User: The target is a phage tail assembly chaperone from Aeromonas, possibly just one domain of it.

Target sequence: MNNIDWSQKITPSMRAAEIAKSVRALRDSKLSESGWLVERHRDELEHLTSTALSAEQYVELQAYRQQLRDWPEQPGWPNIEMPSPPDWLALLLK

Starting nanobody, numbered sequentially along the chain: QVQLVESGGGLVQAGGSLRLSCAASGSTSGILAMGWYRQAPGKQRELVAAIFLSGNIEYADSVKGRFTLSRDNAKNTVYLQMNSLKPEDTAVYYCNVRGRNDYWGQGTQVTVSS

Folding the sequences together gives this model.
Amino acid sequence: MNNIDWSQKITPSMRAAEIAKSVRALRDSKLSESGWLVERHRDELEHLTSTALSAEQYVELQAYRQQLRDWPEQPGWPNIEMPSPPDWLALLLK
Amino acid sequence: QVQLVESGGGLVQAGGSLRLSCAASGSTSGILAMGWYRQAPGKQRELVAAIFLSGNIEYADSVKGRFTLSRDNAKNTVYLQMNSLKPEDTAVYYCNVRGRNDYWGQGTQVTVSS
Repeated sequence: MNNIDWSQKITPSMRAAEIAKSVRALRDSKLSESGWLVERHRDELEHLTSTALSAEQYVELQAYRQQLRDWPEQPGWPNIEMPSPPDWLALLLK
Repeated sequence: QVQLVESGGGLVQAGGSLRLSCAASGSTSGILAMGWYRQAPGKQRELVAAIFLSGNIEYADSVKGRFTLSRDNAKNTVYLQMNSLKPEDTAVYYCNVRGRNDYWGQGTQVTVSS
């Protein structure tokens, strides 16, 4: 009764940790795939060139990225929906 | 990789019109801007017209009112309608696509005779 066969035991906390790791990796991927848009917009502003994104689109992009950063701190994480990108971003990267 | 196919250049008398087209194909996700630059012999390449993801269209001052840029989003194609052409518009016109990387067409010659 006191012998534990670790090869047969995957605890709820081990499953939860594996899920959290996977969900965090997906979040990090969404930050990575959208980061170049921030870099380009800032570069365009610094060089006094016209920006490809409107100011409103850039605000939406930054809000989405902040929501992604804050997502792991929300109640119920990782079992809650990931923040959605603005529609124009979803289409751009599709 | 993005491939650009340019067409529509040629020789035209002053006051005439030409329509350039540029179709983008390949990995076309992430296109932020499409447009045209031109370069005359011995001069620097200059922006002619560009359309951005924002919907904003920029024209060089020298072509405003004469040239019109339009885009067919379904085909990833831009068109440059060039009216009231002048000899000083003579140049090689290059399609430009901006996104994660920047891409350039091979160029098409526009020659405006006086």

Expert: Every structure and binding effect discussed here comes from computation rather than measurement.

User: Is binding to the target preserved in the E58D+G99S+R100V candidate?

Expert: No, predicted binding is greatly reduced. In the starting design, binder E58 hydrogen-bonds to target S50, the G99 backbone hydrogen-bonds to target R40, and R100 lies against target W36. The candidate has no reliable pose, and the three effects can't be separated.

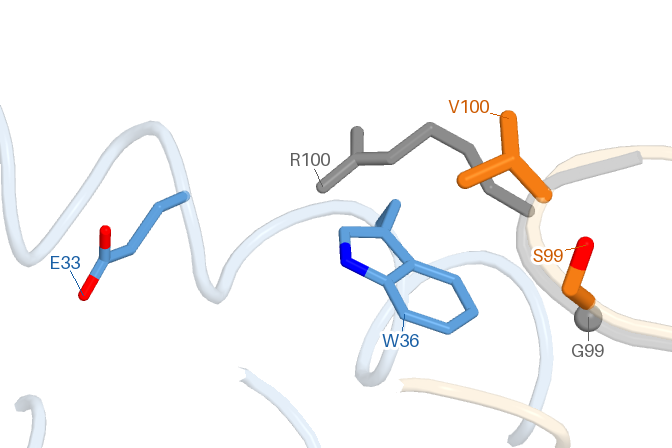
R100V and G99S are overlaid on the earlier pose near target E33 and W36, with old side chains gray, new ones orange and target residues blue. Here and below, any dashes link polar atoms that lie close in one sampled model; the text follows the consensus of the predictions, so the two can differ.

User: Is A33S likely to strengthen binding?

Expert: No, it is predicted to be about neutral. Neither alanine nor serine at this CDR1 position makes lasting contact with the target. The starting design remains the parent.

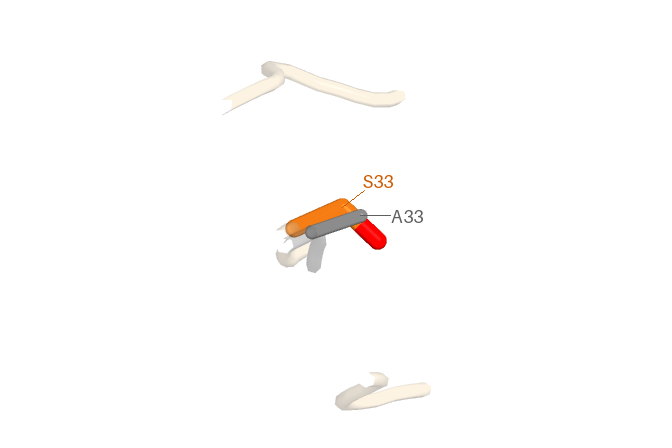
A33S is shown, with no target residue near enough to draw.

User: True or false: the S54A candidate binds less tightly than the parent.

Expert: False; it is predicted to bind more tightly and becomes the parent. In CDR2, serine pairs its backbone with target A52 and contacts target L53 and S54, whereas alanine only grazes target Q57. Binder F52 gains target T51, but binder L32 loses target R40, and the two chains' L53 residues separate. These contacts don't explain the gain.

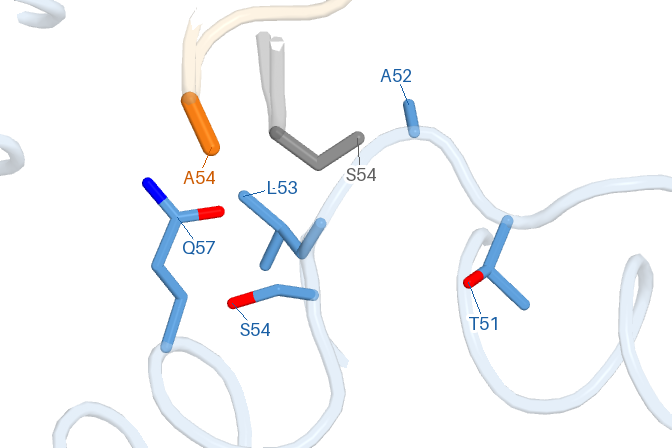
S54A is shown with target T51, A52, L53, S54 and Q57.

User: Is R98S+G99S+R100P an improvement over the parent?

Expert: No, it's a large predicted step backward, with no dependable pose. Binder R98 hydrogen-bonds to the target S50 backbone but presses against the like-charged target R40. Any relief from removing that charge may be outweighed by altering G99 and R100, the CDR3 contacts with target R40 and W36.

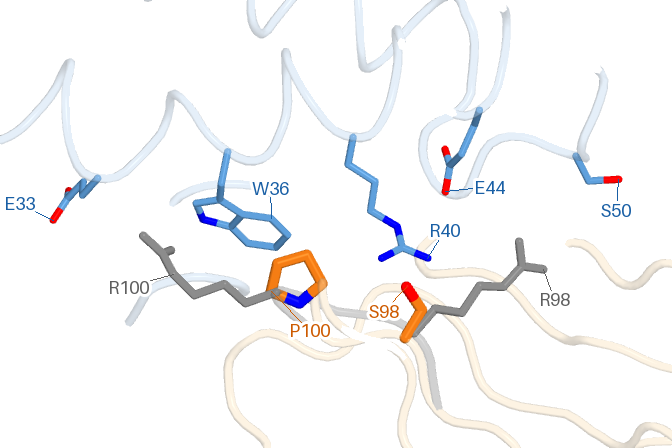
R98S and R100P are overlaid on the earlier pose near target E33, W36, R40, E44 and S50.

User: Does L53F+R98S strengthen the binder's hold on the target?

Expert: Yes, modeled binding strengthens, and this is the new parent. Binder F53 keeps leucine's contacts with target W88 and L92 and also reaches target L53 and Q57. S98 hydrogen-bonds to target R40, replacing a like-charge encounter. Binder A54 gains a backbone bond with target A52, although G99 and D102 lose their hydrogen bond and salt bridge to target R40. Fuller hydrophobic packing and reduced repulsion could both contribute.

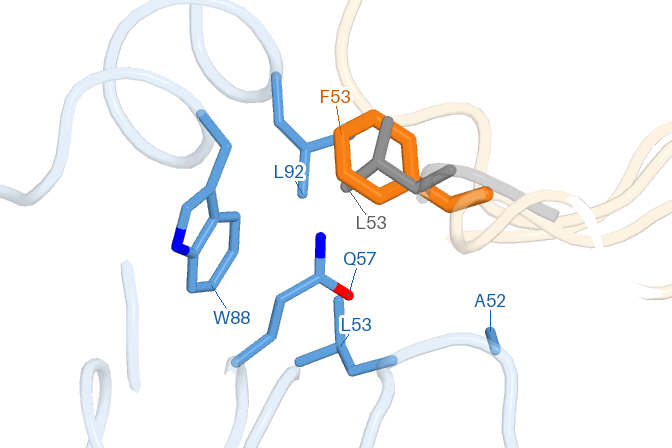
L53F is shown with target A52, L53, Q57, W88 and L92.

User: With I31A+F53M, does the binder become less sticky toward the target?

Expert: Yes, far less sticky by prediction, and no clear pose emerges. Binder I31 only brushes target L92, while F53 covers the largely hydrophobic patch around target W88. Flexible methionine may replace that ring poorly, though I31A could also matter.

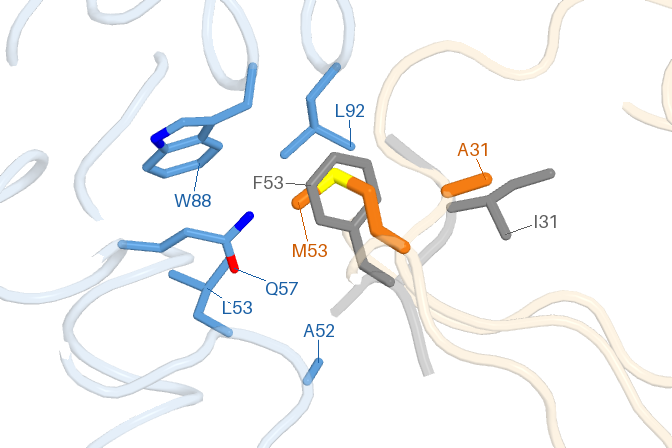
F53M and I31A are shown with target A52, L53, Q57, W88 and L92.

User: Is binding preserved in the L32P+G99R candidate?

Expert: No, predicted binding is reduced. Proline keeps binder L32's contacts with target W36, R40 and L92 but loses L37 and A52. Where G99 just skims the target, R99 hydrogen-bonds to the target K94 backbone and, through its own backbone, to target R40. Binder F53 also slips off target L53 and Q57. Lost packing may outweigh the added bonds.

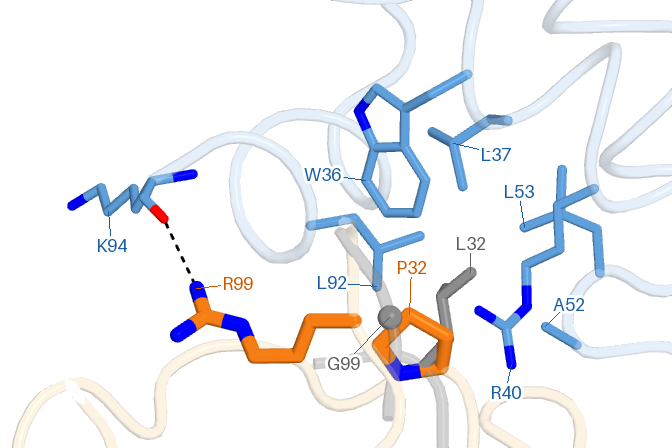
L32P and G99R are shown with target W36, L37, R40, A52, L53, L92 and K94.

User: Is G30D+G99N+R100D likely to strengthen binding?

Expert: No, it is predicted to weaken it greatly, leaving no trustworthy pose. In the parent, binder G30 pairs its backbone with target L92, and G99 and R100 sit by target W36. Two new acidic side chains may suit this hydrophobic surface poorly, but no single cause is isolated.

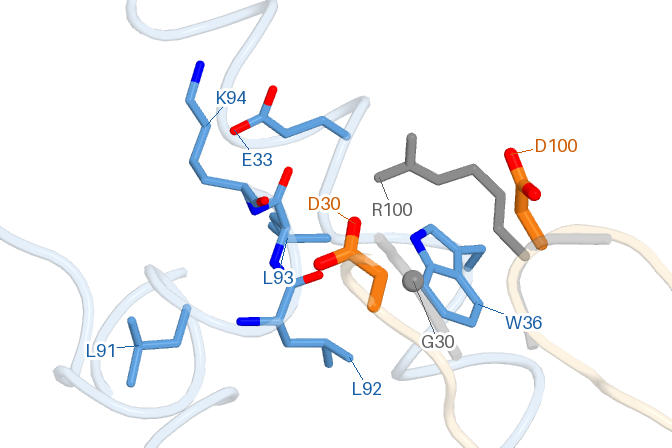
R100D and G30D are overlaid on the earlier pose near target E33, W36, L91, L92, L93 and K94.

User: True or false: the R100V candidate binds less tightly than the parent.

Expert: True, it is predicted to bind far less tightly, with no reliable pose. Arginine's long, flat-tipped side chain can lie along an aromatic ring like target W36, which short, branched valine probably can't match. This loss may also help explain the earlier candidates that replace R100.

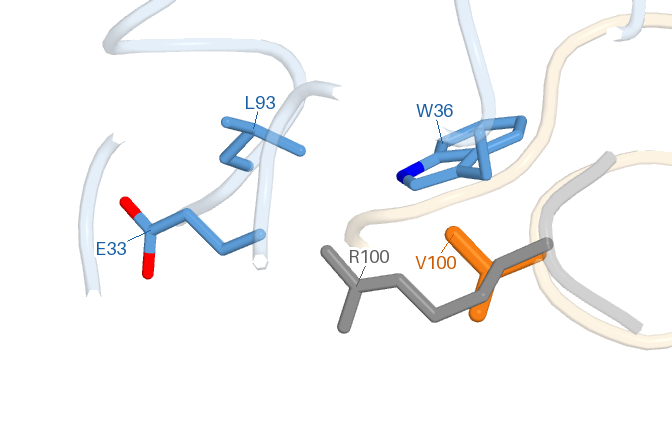
R100V is overlaid on the earlier pose near target E33, W36 and L93.

User: Is G30N an improvement over the parent?

Expert: No, it's on par in the predictions. Asparagine keeps the backbone bond with target L92 and adds contact with target W36, without evident benefit. The parent stays.

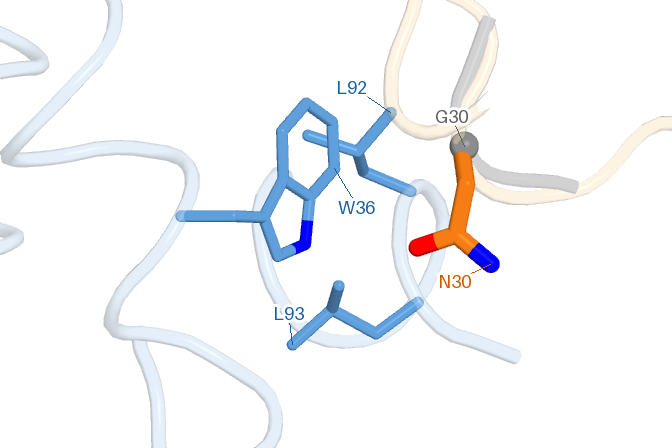
G30N is shown with target W36, L92 and L93.

User: Does G30N+M34R+F52L strengthen the binder's hold?

Expert: Yes, predicted binding strengthens, and all three substitutions enter the parent. Binder N30 again adds target W36, and position 34 makes no lasting target contact before or after. L52 keeps phenylalanine's contact with target A52 but drops S50. Binder L32 trades target L92 for L53, and G99 regains its backbone bond to target R40. Since G30N alone is neutral, the gain probably requires M34R, F52L or both.

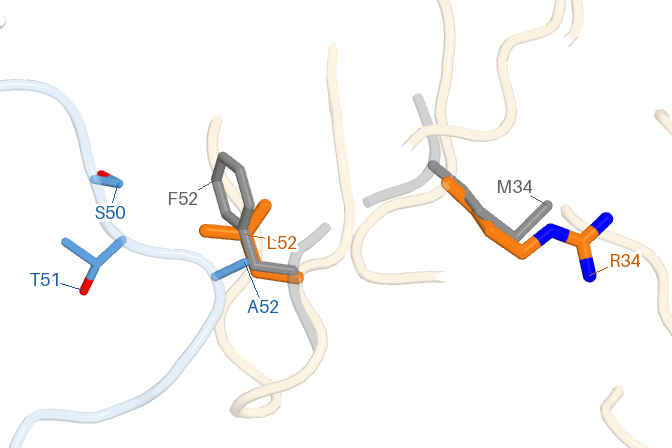
F52L and M34R are shown with target S50, T51 and A52.

User: With N30M+L52P+R100Q, does the binder become less sticky?

Expert: Yes, much less sticky in the model, with no settled pose. The substitutions alter both N30 and R100 against target W36, and put a backbone-constraining proline beside target A52. Losing R100 may be enough, given R100V.

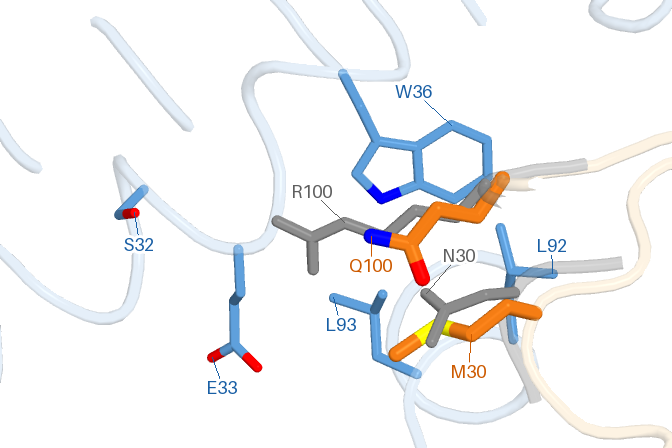
N30M and R100Q are shown with target S32, E33, W36, L92 and L93.

User: Is binding preserved in the L32M+G99V candidate?

Expert: No, predicted binding falls sharply and the pose becomes uncertain. Binder L32 nestles among target W36, L37, R40, A52 and L53, while G99 bonds to target R40. Methionine may fit less snugly, or valine may distort CDR3.

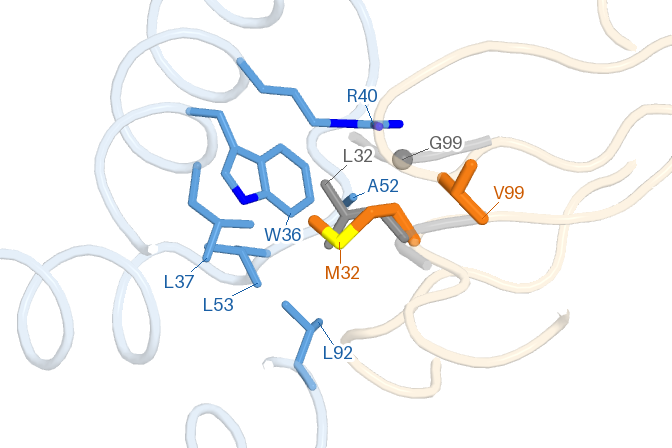
L32M and G99V are shown with target W36, L37, R40, A52, L53 and L92.

User: Is A54P likely to strengthen binding?

Expert: No, it is predicted to weaken it greatly. Binder A54 pairs its backbone with target A52 and contacts target L53 and S54; proline keeps none of this. Binder L52 also loses target A52, and L32 and F53 lose target L53. Proline's rigid backbone, which lacks an amide hydrogen, probably disrupts how CDR2 meets this target loop.

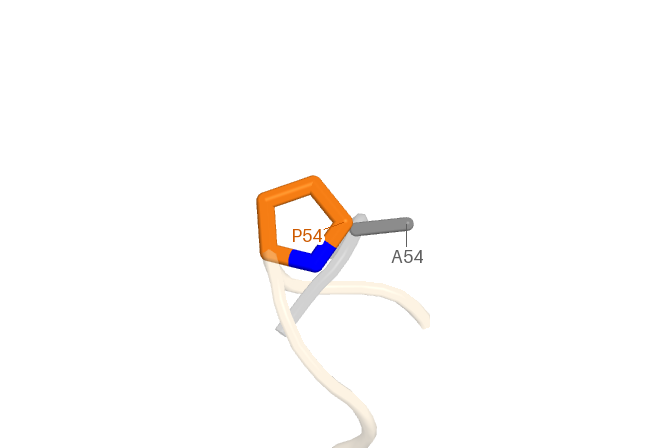
A54P is shown with the old binder overlaid on the new pose and no target residue near enough to draw.

User: True or false: L52F+A54G+G99H binds less tightly than the parent.

Expert: True, far less tightly by prediction, with no credible pose. Binder L52 and A54 both meet target A52, and G99 bonds to target R40. Glycine may loosen CDR2 and histidine may disturb CDR3, but their effects can't be told apart from restoring F52.

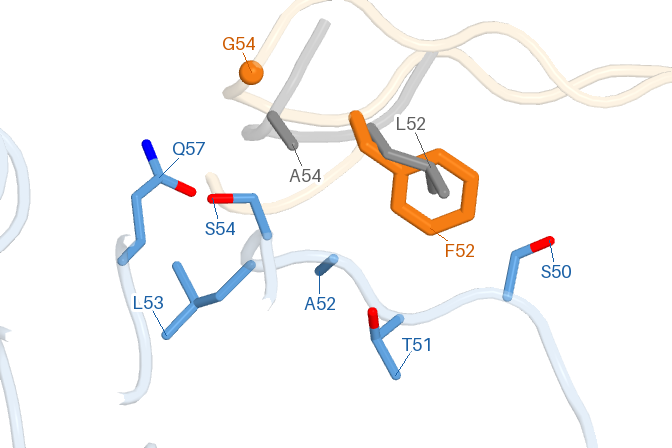
L52F and A54G are overlaid on the earlier pose near target S50, T51, A52, L53, S54 and Q57.

User: Is G99A an improvement over the parent?

Expert: No, it's a large predicted step backward. Alanine keeps the backbone bond to target R40, and although binder L52 loses target A52, N30 and L32 gain contacts with target L92. That hardly explains the drop. CDR3 may benefit from glycine's backbone freedom, consistent with every candidate that replaces G99 faring worse.

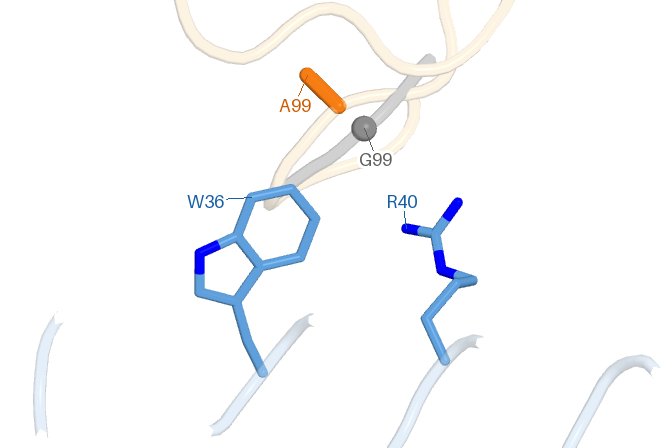
G99A is shown with target W36 and R40.

User: Does F53L strengthen the binder's hold?

Expert: No, predicted binding gets much weaker. Leucine still touches target L53, W88 and L92 and adds a backbone bond with target A52, but loses Q57. Binder L32 also shifts from target L53 to L92. The broader aromatic ring probably fills this patch better.

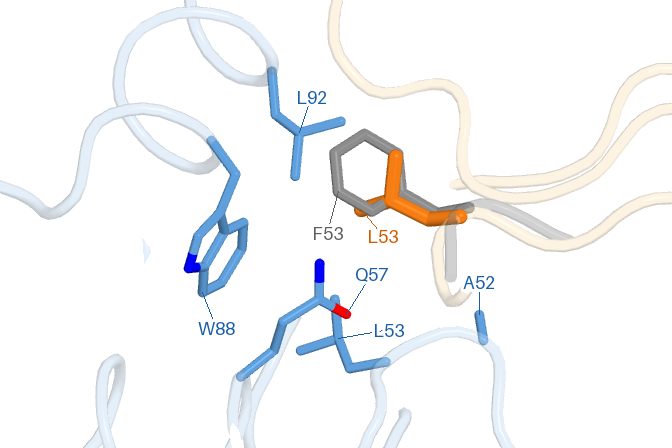
F53L is shown with target A52, L53, Q57, W88 and L92.

User: Which design is best overall, and what does this target want from a binder?

Expert: The best carries G30N+M34R+F52L+L53F+S54A+R98S. It has a confidently modeled interface and is predicted to bind far better than the starting design.

Its sequence is: QVQLVESGGGLVQAGGSLRLSCAASGSTSNILARGWYRQAPGKQRELVAAILFAGNIEYADSVKGRFTLSRDNAKNTVYLQMNSLKPEDTAVYYCNVSGRNDYWGQGTQVTVSS

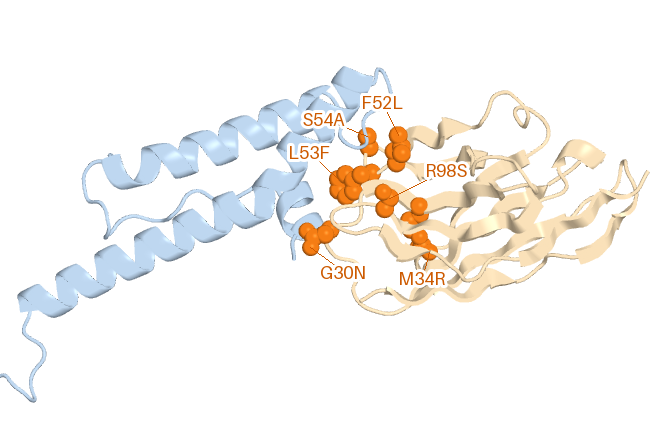
The whole final complex is shown with the target pale blue, the binder pale orange and side chains that differ from the start as orange spheres.

The predictions favor two hydrophobic anchors on the binder: leucine at 32, among target W36, L37, R40, A52 and L53, and phenylalanine at 53, against target L53, Q57, W88 and L92. The evidence is firmer for F53, since L32 is never changed alone. Alanine is preferred at 54, where the backbone pairs with target A52. In CDR3, they favor glycine at 99, bonding to target R40, and arginine at 100, along target W36.

Small, polar S98 beside target R40, L52 against target A52, and R34 are supported only in combinations. Position 30 accepts glycine or asparagine while its backbone bonds to target L92. The predictions argue against replacing G99 or R100, exchanging the F53 ring for an aliphatic side chain, or putting proline at 54.